Editing a minibinder against desulfoferrodoxin

The target is desulfoferrodoxin from Methanomicrobiaceae.

Target sequence: MTGMPVLYKCDKCGKVIMITSSGEGKLVCCDQDMRLLEAKTADFKNEKHVPIIEKSAGGIKVTVGSIIHPMTEEHHIEWIAVVDGDKFMAKCLKPGDEPVAEFPISNTNVKAFEYCNIHEFWSNGK

Starting sequence of the 66-residue minibinder: MEEFILKATDKKTGKIYTFHLTVEDDGTIYLKALSPDFKFNEDYSWAVNVYEEDGKLKARVFVSKN

Structure prediction before any mutation:
């Protein structure tokens, strides 16, 4: 674990859970092991998923990504999150929302994360 | 806006950490560690669950040292 939320996914039904990891036992869904998700840090040519942080009047603004991500029912960002020392902050998003979150912190050099229902878990690599 | 004071026991070490959670009406959460020896970094795994039970909002936090 690299200072990130721990996510597991069932490749059969698509269920994603956030839990503490353990060194023992396995998470099972639909009669198969759940897959540990690792955050991706590079943009693909046709999709932009790496969160971008900018300073804003109220703190920081996190946008997914350098090209605005789709927010349709079939393909959207489910949440955006940041960590900064003793703080973890997240905004849940729905289809039709902008893929943007603002957080009341002054530090622009923080880890940011997002989850896409199609392309899964991404981070800015900080 | 709802606020919670939450305790979580580290599954690996047994240490208890305290957190302040704020949940905004728009679904934004702010989770702050009140225990000075906890940081959201690579030393720990964590999760937060916010759910509704009997019309009331409830929350849990989970932590484990890596």
């Amino acid at each position: 674990m690299t200072g990130m939320p721990v996510l597991y996914k069932c490749d059969k039904c698509g269920k994603v859970i956030m839990i503490t990891s353990s060194g023992e036992g396995k998470l099972v869904c639909c009669d198969q092991d759940m897959r540990l998700l690792e955050a991706k840090t590079a943009d693909f040519k046709n999709e932009k998923h790496v969160p971008i942080i900018e300073k804003s009047a109220g703190g920081i603004k996190v946008t997914v990504g350098s090209i605005i991500h789709p927010m349709t029912e079939e393909h959207h960002i489910e949440w955006i999150a940041v960590v900064d020392g003793d703080k973890f902050m997240a905004k849940c998003l729905k289809p039709g929302d902008e893929p943007v979150a603002e957080f009341p912190i002054s530090n622009t050099n923080v880890k940011a994360f997002e989850y896409c229902n199609i392309h899964e878990f991404w981070s800015n690599g900080k | 806006m709802e606020e919670f004071i939450l305790k979580a026991t580290d599954k690996k070490t047994g240490k208890i950490y305290t957190f302040h959670l704020t949940v905004e009406d728009d679904g934004t959460i702010y989770l702050k560690a009140l225990s000075p020896d906890f940081k959201f970094n690579e030393d720990y795994s964590w999760a937060v669950n916010v759910y509704e039970e009997d019309g009331k909002l409830k929350a849990r936090v989970f932590v484990s040292k890596n």

Every structure and outcome here is a computed prediction, and none has been tested by experiment.

Do the binder edits Y30F and K39L together raise, lower or preserve predicted binding? They raise it. On the binder's third strand, Phe30 rests against target Met89 and Pro104 as tyrosine does, so the hydroxyl seems dispensable. In a binder loop, Leu39 keeps the lysine's contact with target Gly85 and adds Asp86, which now forms a salt bridge with binder Lys32. Neither edit can be credited alone, and both enter the parent sequence, the best design so far and the base for further edits.

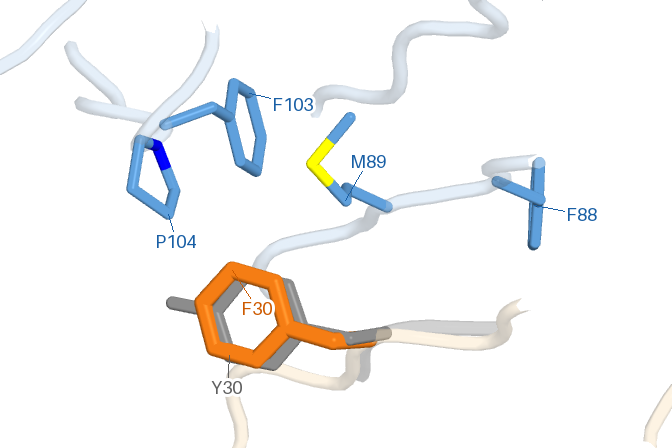
Y30F beside target Met89 and Pro104, with the old side chain in gray, the new one in orange and target residues in blue. Here and below, any dashes link polar atoms that lie close in one sampled model; the discussion ignores those that don't recur across predictions.

What's the likely effect of E42H with W46V? A large loss in predicted binding. In the parent sequence, loop residue Glu42 only grazes the target's N-terminus, while Trp46 on the fourth strand lies against target Gly3, Val83 and Phe88. Valine may be too small to cover that patch, but this design cannot be placed reliably on the target, and either edit could be responsible. Both are dropped.

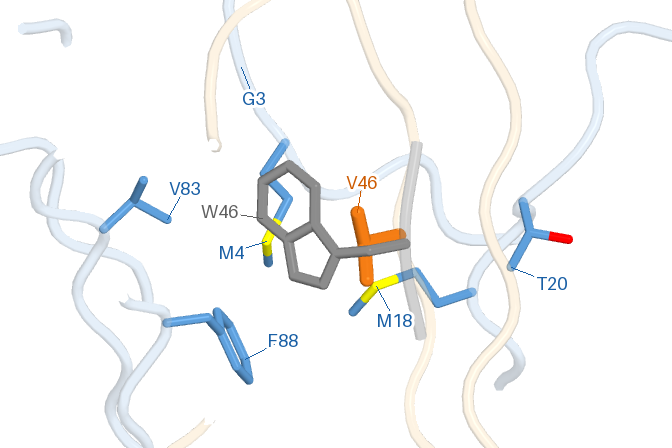
W46V with target Gly3, Val83 and Phe88.

Would you expect I29M with L31Q to destabilise the complex? Yes, it is predicted to be much less stable. Binder Ile29 and Leu31 make backbone hydrogen bonds to target Ala90 and Phe88 respectively, pairing the third strand with a target strand, and both contact Phe88. No dependable binding mode emerges after the edits. A flexible methionine and a polar glutamine may suit this nonpolar surface poorly, and the parent sequence stands.

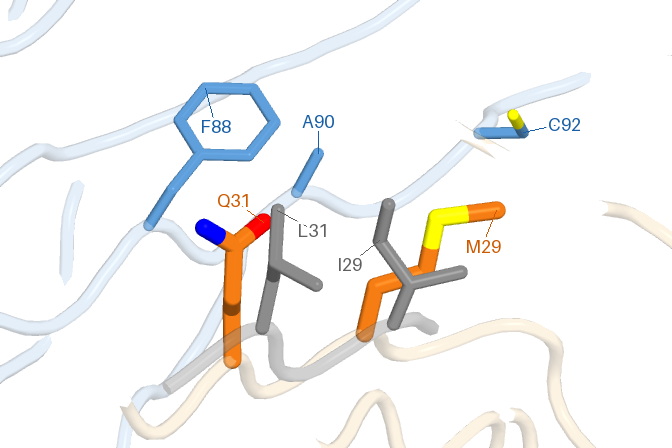
I29M and L31Q, overlaid on the parent sequence's pose, near target Phe88, Ala90 and Cys92.

Does the binder bind better with N41T and F62P? No, it is predicted to bind worse, so neither is kept. Loop residue 41 trades a faint contact with target Thr2 and Gly3 for one with Met4. On the fifth strand, Pro62 meets target Thr20 as phenylalanine does, and binder Thr28 even gains contact with target Lys91. These contacts don't explain the loss, though proline lacks a backbone NH and may unsettle the strand.

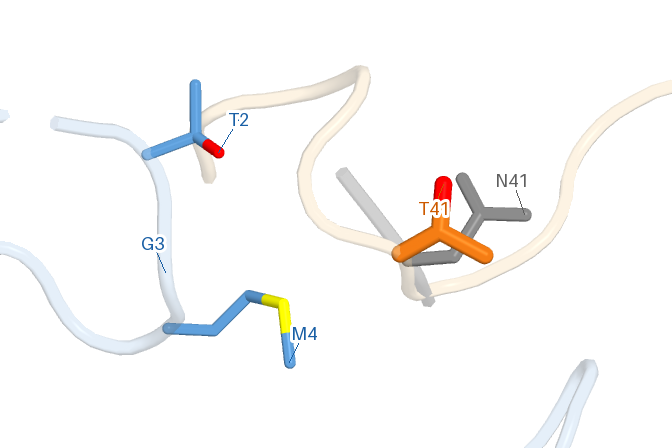
N41T beside target Thr2, Gly3 and Met4.

Following F40K and S64H, how does the design compare with the parent sequence? Its predicted binding is far worse, and it is set aside. Binder Phe40 reaches from a loop to target Val83, Asp86, Lys87 and Phe88, with a backbone hydrogen bond to Gly85. Ser64, on the fifth strand, touches target Ser21. The new contacts are uncertain, but putting a charge where the aromatic ring sits could well be costly.

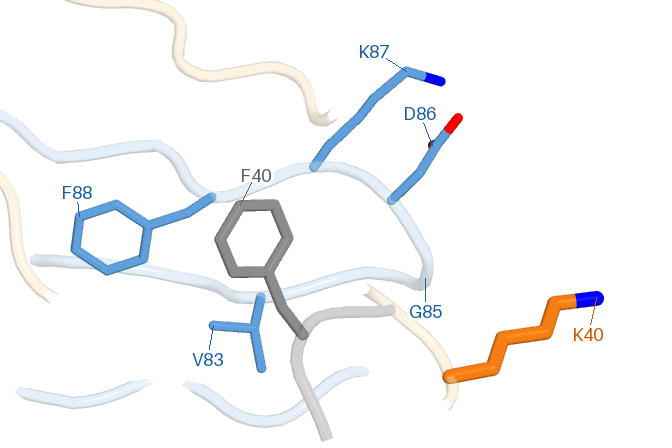
F40K, overlaid on the parent sequence's pose, among target Val83, Gly85, Asp86, Lys87 and Phe88.

Does L31W alone raise, lower or preserve binding? It lowers predicted binding sharply, so Leu31 stays. The leucine sits against target Phe88 right where the two backbones pair, whereas the tryptophan design finds no clear position on the target. Hydrophobicity alone seems insufficient here, perhaps because the large indole crowds the paired strands.

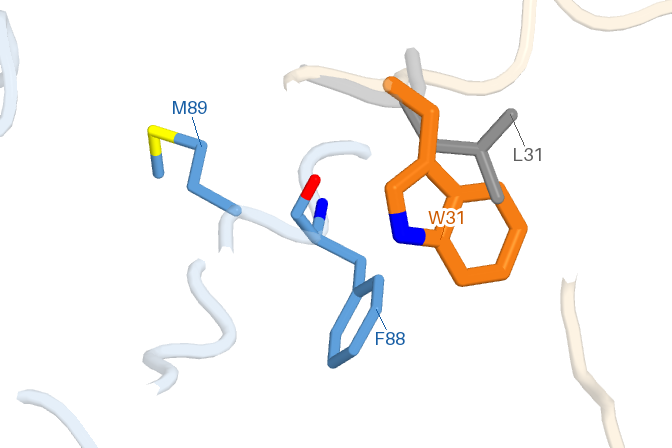
L31W, overlaid on the parent sequence's pose, beside target Phe88 and Met89.

What is E42Y with A47K likely to do? It likely causes a large loss in binding. Binder Glu42 skims target Met1, Thr2 and Gly3, and Ala47 on the fourth strand nestles against target Met18. The edited complex is too uncertain to read. A long, charged lysine may fit badly against methionine, though the tyrosine could also contribute. Neither is carried forward.

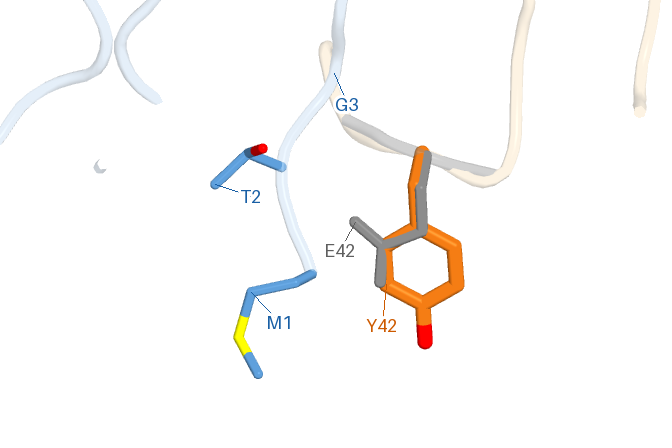
E42Y, overlaid on the parent sequence's pose, near target Met1, Thr2 and Gly3.

Would you expect G27F to destabilise the complex? Yes, severely, according to the prediction. Gly27, on the binder's third strand, only brushes target Ala90 and Cys92, yet phenylalanine leaves the design without a convincing placement. There may be no room for a ring, or the backbone may need a shape that glycine adopts more easily. Gly27 remains.

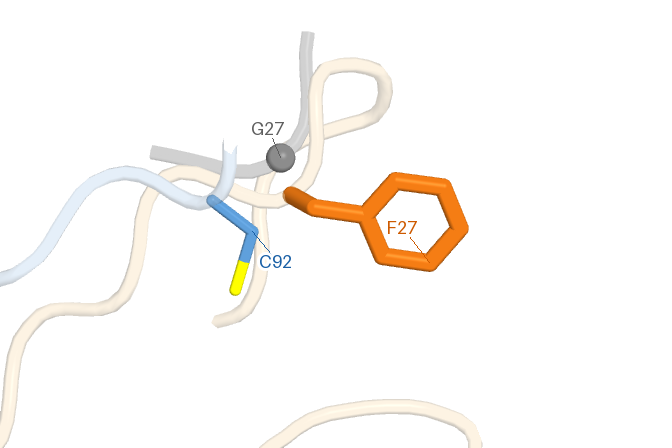
G27F next to target Cys92.

Is binding better with F40M and E42R? No, it is predicted to be far worse, and both are discarded. With no trustworthy arrangement of the complex, it is unclear whether methionine retains any of Phe40's contacts around target Val83 and Phe88. It may be a poor substitute for a flat ring, but Arg42 also reverses a charge near the target's N-terminus, so the cause stays open.

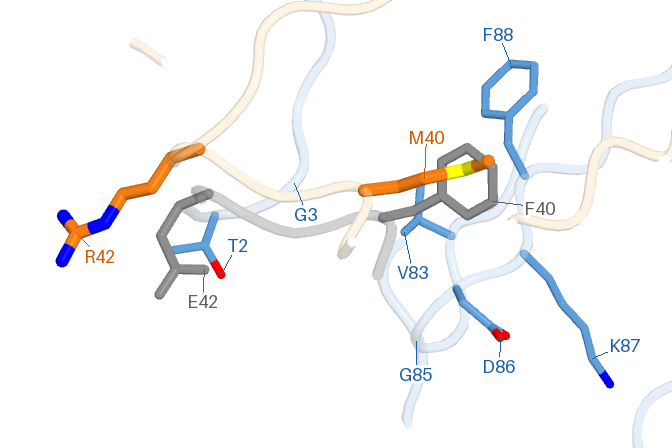
F40M and E42R with target Thr2, Gly3, Val83 and Phe88.

After F30V and N41H, how does the binder compare with the parent sequence? It is expected to bind far worse and is not kept. Binder Phe30 covers target Met89 and Pro104, while Asn41 hardly reaches target Thr2 and Gly3. Their replacements cannot be located with confidence. Valine may be too short to span the phenylalanine's patch, although the histidine's effect cannot be separated out.

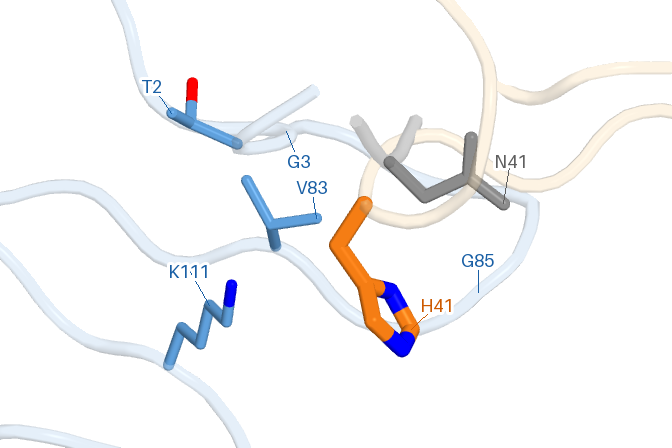
N41H near target Thr2, Gly3 and Val83.

Does T28Y raise, lower or preserve predicted binding? It raises it. On the third strand, Thr28 makes only glancing contact with target Ala90, Lys91 and Phe103. Tyr28 lies against Lys91, Glu102 and Phe103 and hydrogen bonds to the Glu102 backbone. Binder Gly27 also gains a backbone hydrogen bond to target Cys92. The added reach apparently outweighs the contacts lost between binder Ile29 and target Phe88, and binder Ser64 and target Ser21. T28Y joins the parent sequence.

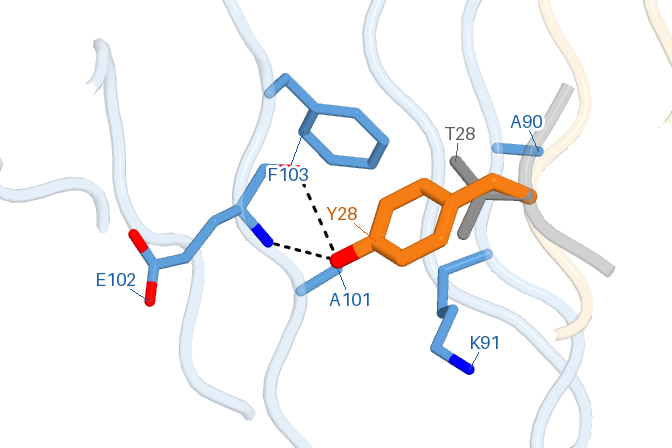
T28Y beside target Lys91, Glu102 and Phe103.

What's the likely effect of E42D? Likely no real change in binding. The shorter aspartate keeps the glutamate's contact with target Thr2, adding a hydrogen bond to the target's Gly3 backbone and a salt bridge to its Lys111. Such polar contacts compete with water, which may be why they bring no clear gain. Glu42 stays.

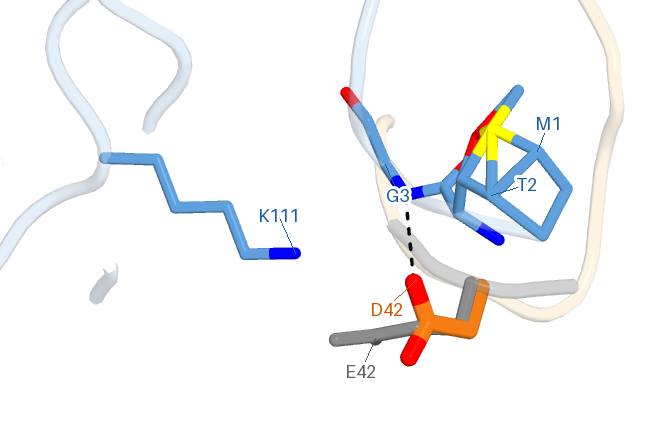
E42D with target Thr2, Gly3 and Lys111.

Would you expect I29V to destabilise the complex? No, predicted stability is about the same. Valine preserves the backbone hydrogen bond to target Ala90, and binder Ala47 picks up a contact with target Thr20. Valine and isoleucine are both branched and comfortable in strands, which probably makes the swap easy. The parent sequence retains Ile29.

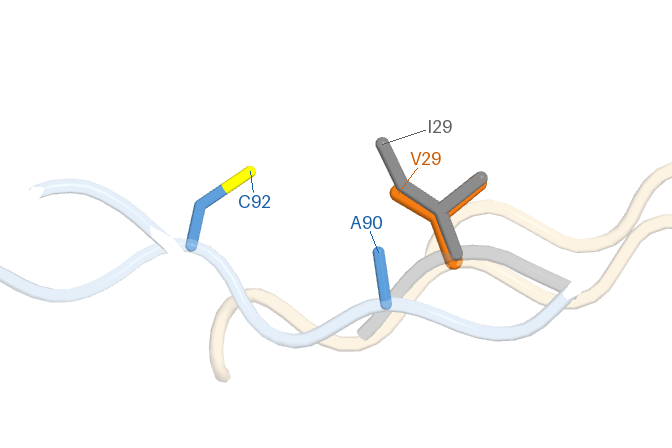
I29V near target Ala90 and Cys92.

Does the binder do better with S64H alone? No, predicted binding is about the same, and Ser64 stays. Serine lightly touches target Thr20 and Ser22, and histidine adds only an equally faint contact with Ser21. This points to F40K as the trouble in the earlier pair, although the parent sequence has since changed.

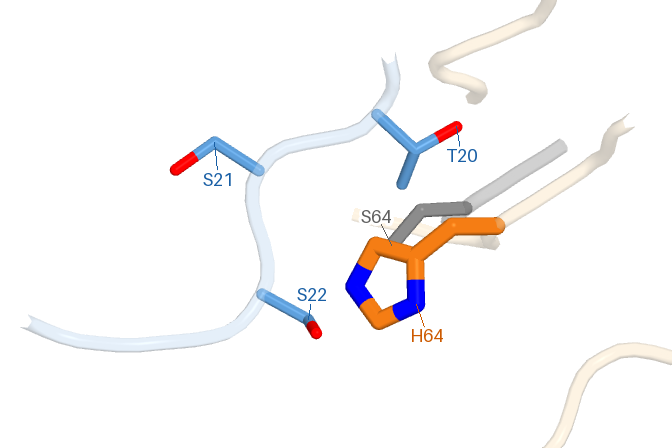
S64H beside target Thr20, Ser21 and Ser22.

Following A33L and N66D, how does the design compare with the parent sequence? It is modelled as binding far worse, so both are dropped. On the third strand, Leu33 keeps alanine's backbone hydrogen bond to target Asp86 but loses its snug fit there. Binder Leu39, Ser45 and Val48 lose contact with target Asp86, Thr20 and Phe88 respectively, while binder Lys32 gains target Lys87. Terminal residue 66 has no lasting target contact in either form, so leucine's bulk is the likelier, though unproven, cause.

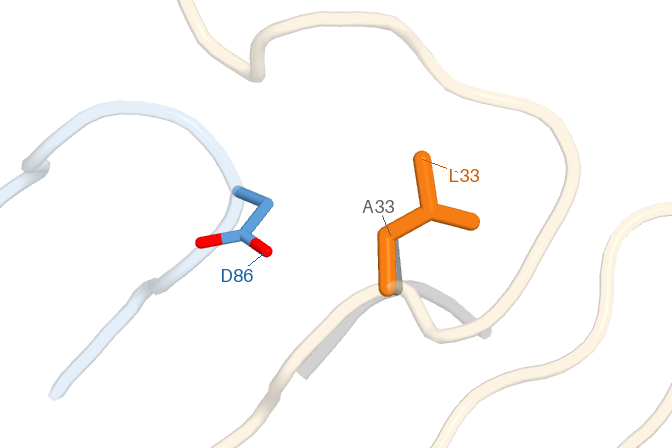
A33L next to target Asp86.

Do Y28N and W46F raise, lower or preserve binding? They greatly lower predicted binding, and neither is kept. Asn28 still meets target Lys91 but loses Glu102 and Phe103, and the hydrogen bond from binder Gly27 to target Cys92 disappears. Phe46 touches target Phe88 in place of the tryptophan's Gly3, Pro5 and Val83, while binder Val48 loses that same Phe88. Both smaller side chains plausibly share the blame.

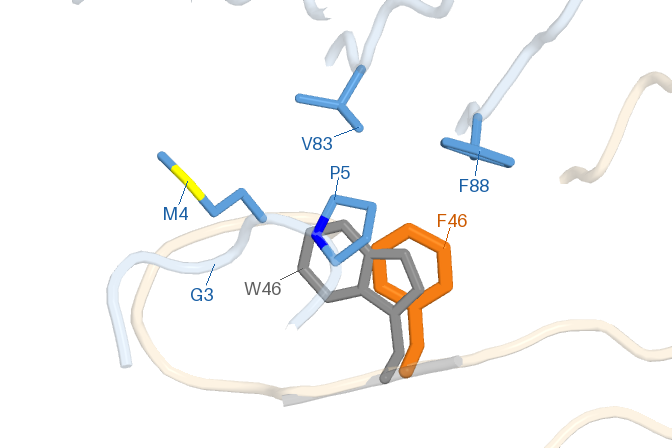
W46F among target Gly3, Pro5, Val83 and Phe88.

The best design overall carries T28Y, Y30F and K39L. It is predicted to bind far better than the start, with a confidently modelled interface.

Final sequence: MEEFILKATDKKTGKIYTFHLTVEDDGYIFLKALSPDFLFNEDYSWAVNVYEEDGKLKARVFVSKN

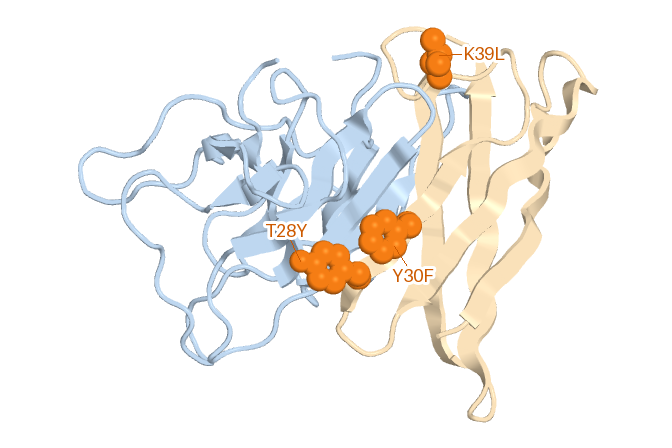
The final complex, with the target in pale blue, the binder in pale orange and the side chains changed by T28Y, Y30F and K39L as orange spheres.

The predictions favor a binder whose third strand pairs with the target's backbone, with Gly27, Ile29, Leu31 and Ala33 bonding to target Cys92, Ala90, Phe88 and Asp86 respectively. Along that strand they favor glycine at 27, isoleucine or valine at 29, leucine at 31 and probably a small residue at 33. Tyrosine at 28, reaching target Glu102 and Phe103, is the one gain traced to a single edit. Paired edits also suggest keeping phenylalanine at 30 and 40, leucine at 39, tryptophan at 46 and alanine at 47.

Aspartate at binder position 42 and histidine at 64 are tolerated without predicted benefit. The clearest things to avoid are large rings at 27 and 31. Less certainly, the predictions disfavor lysine at 40 or 47, glutamine at 31, proline at 62 and smaller replacements for the aromatic side chains that cover the target.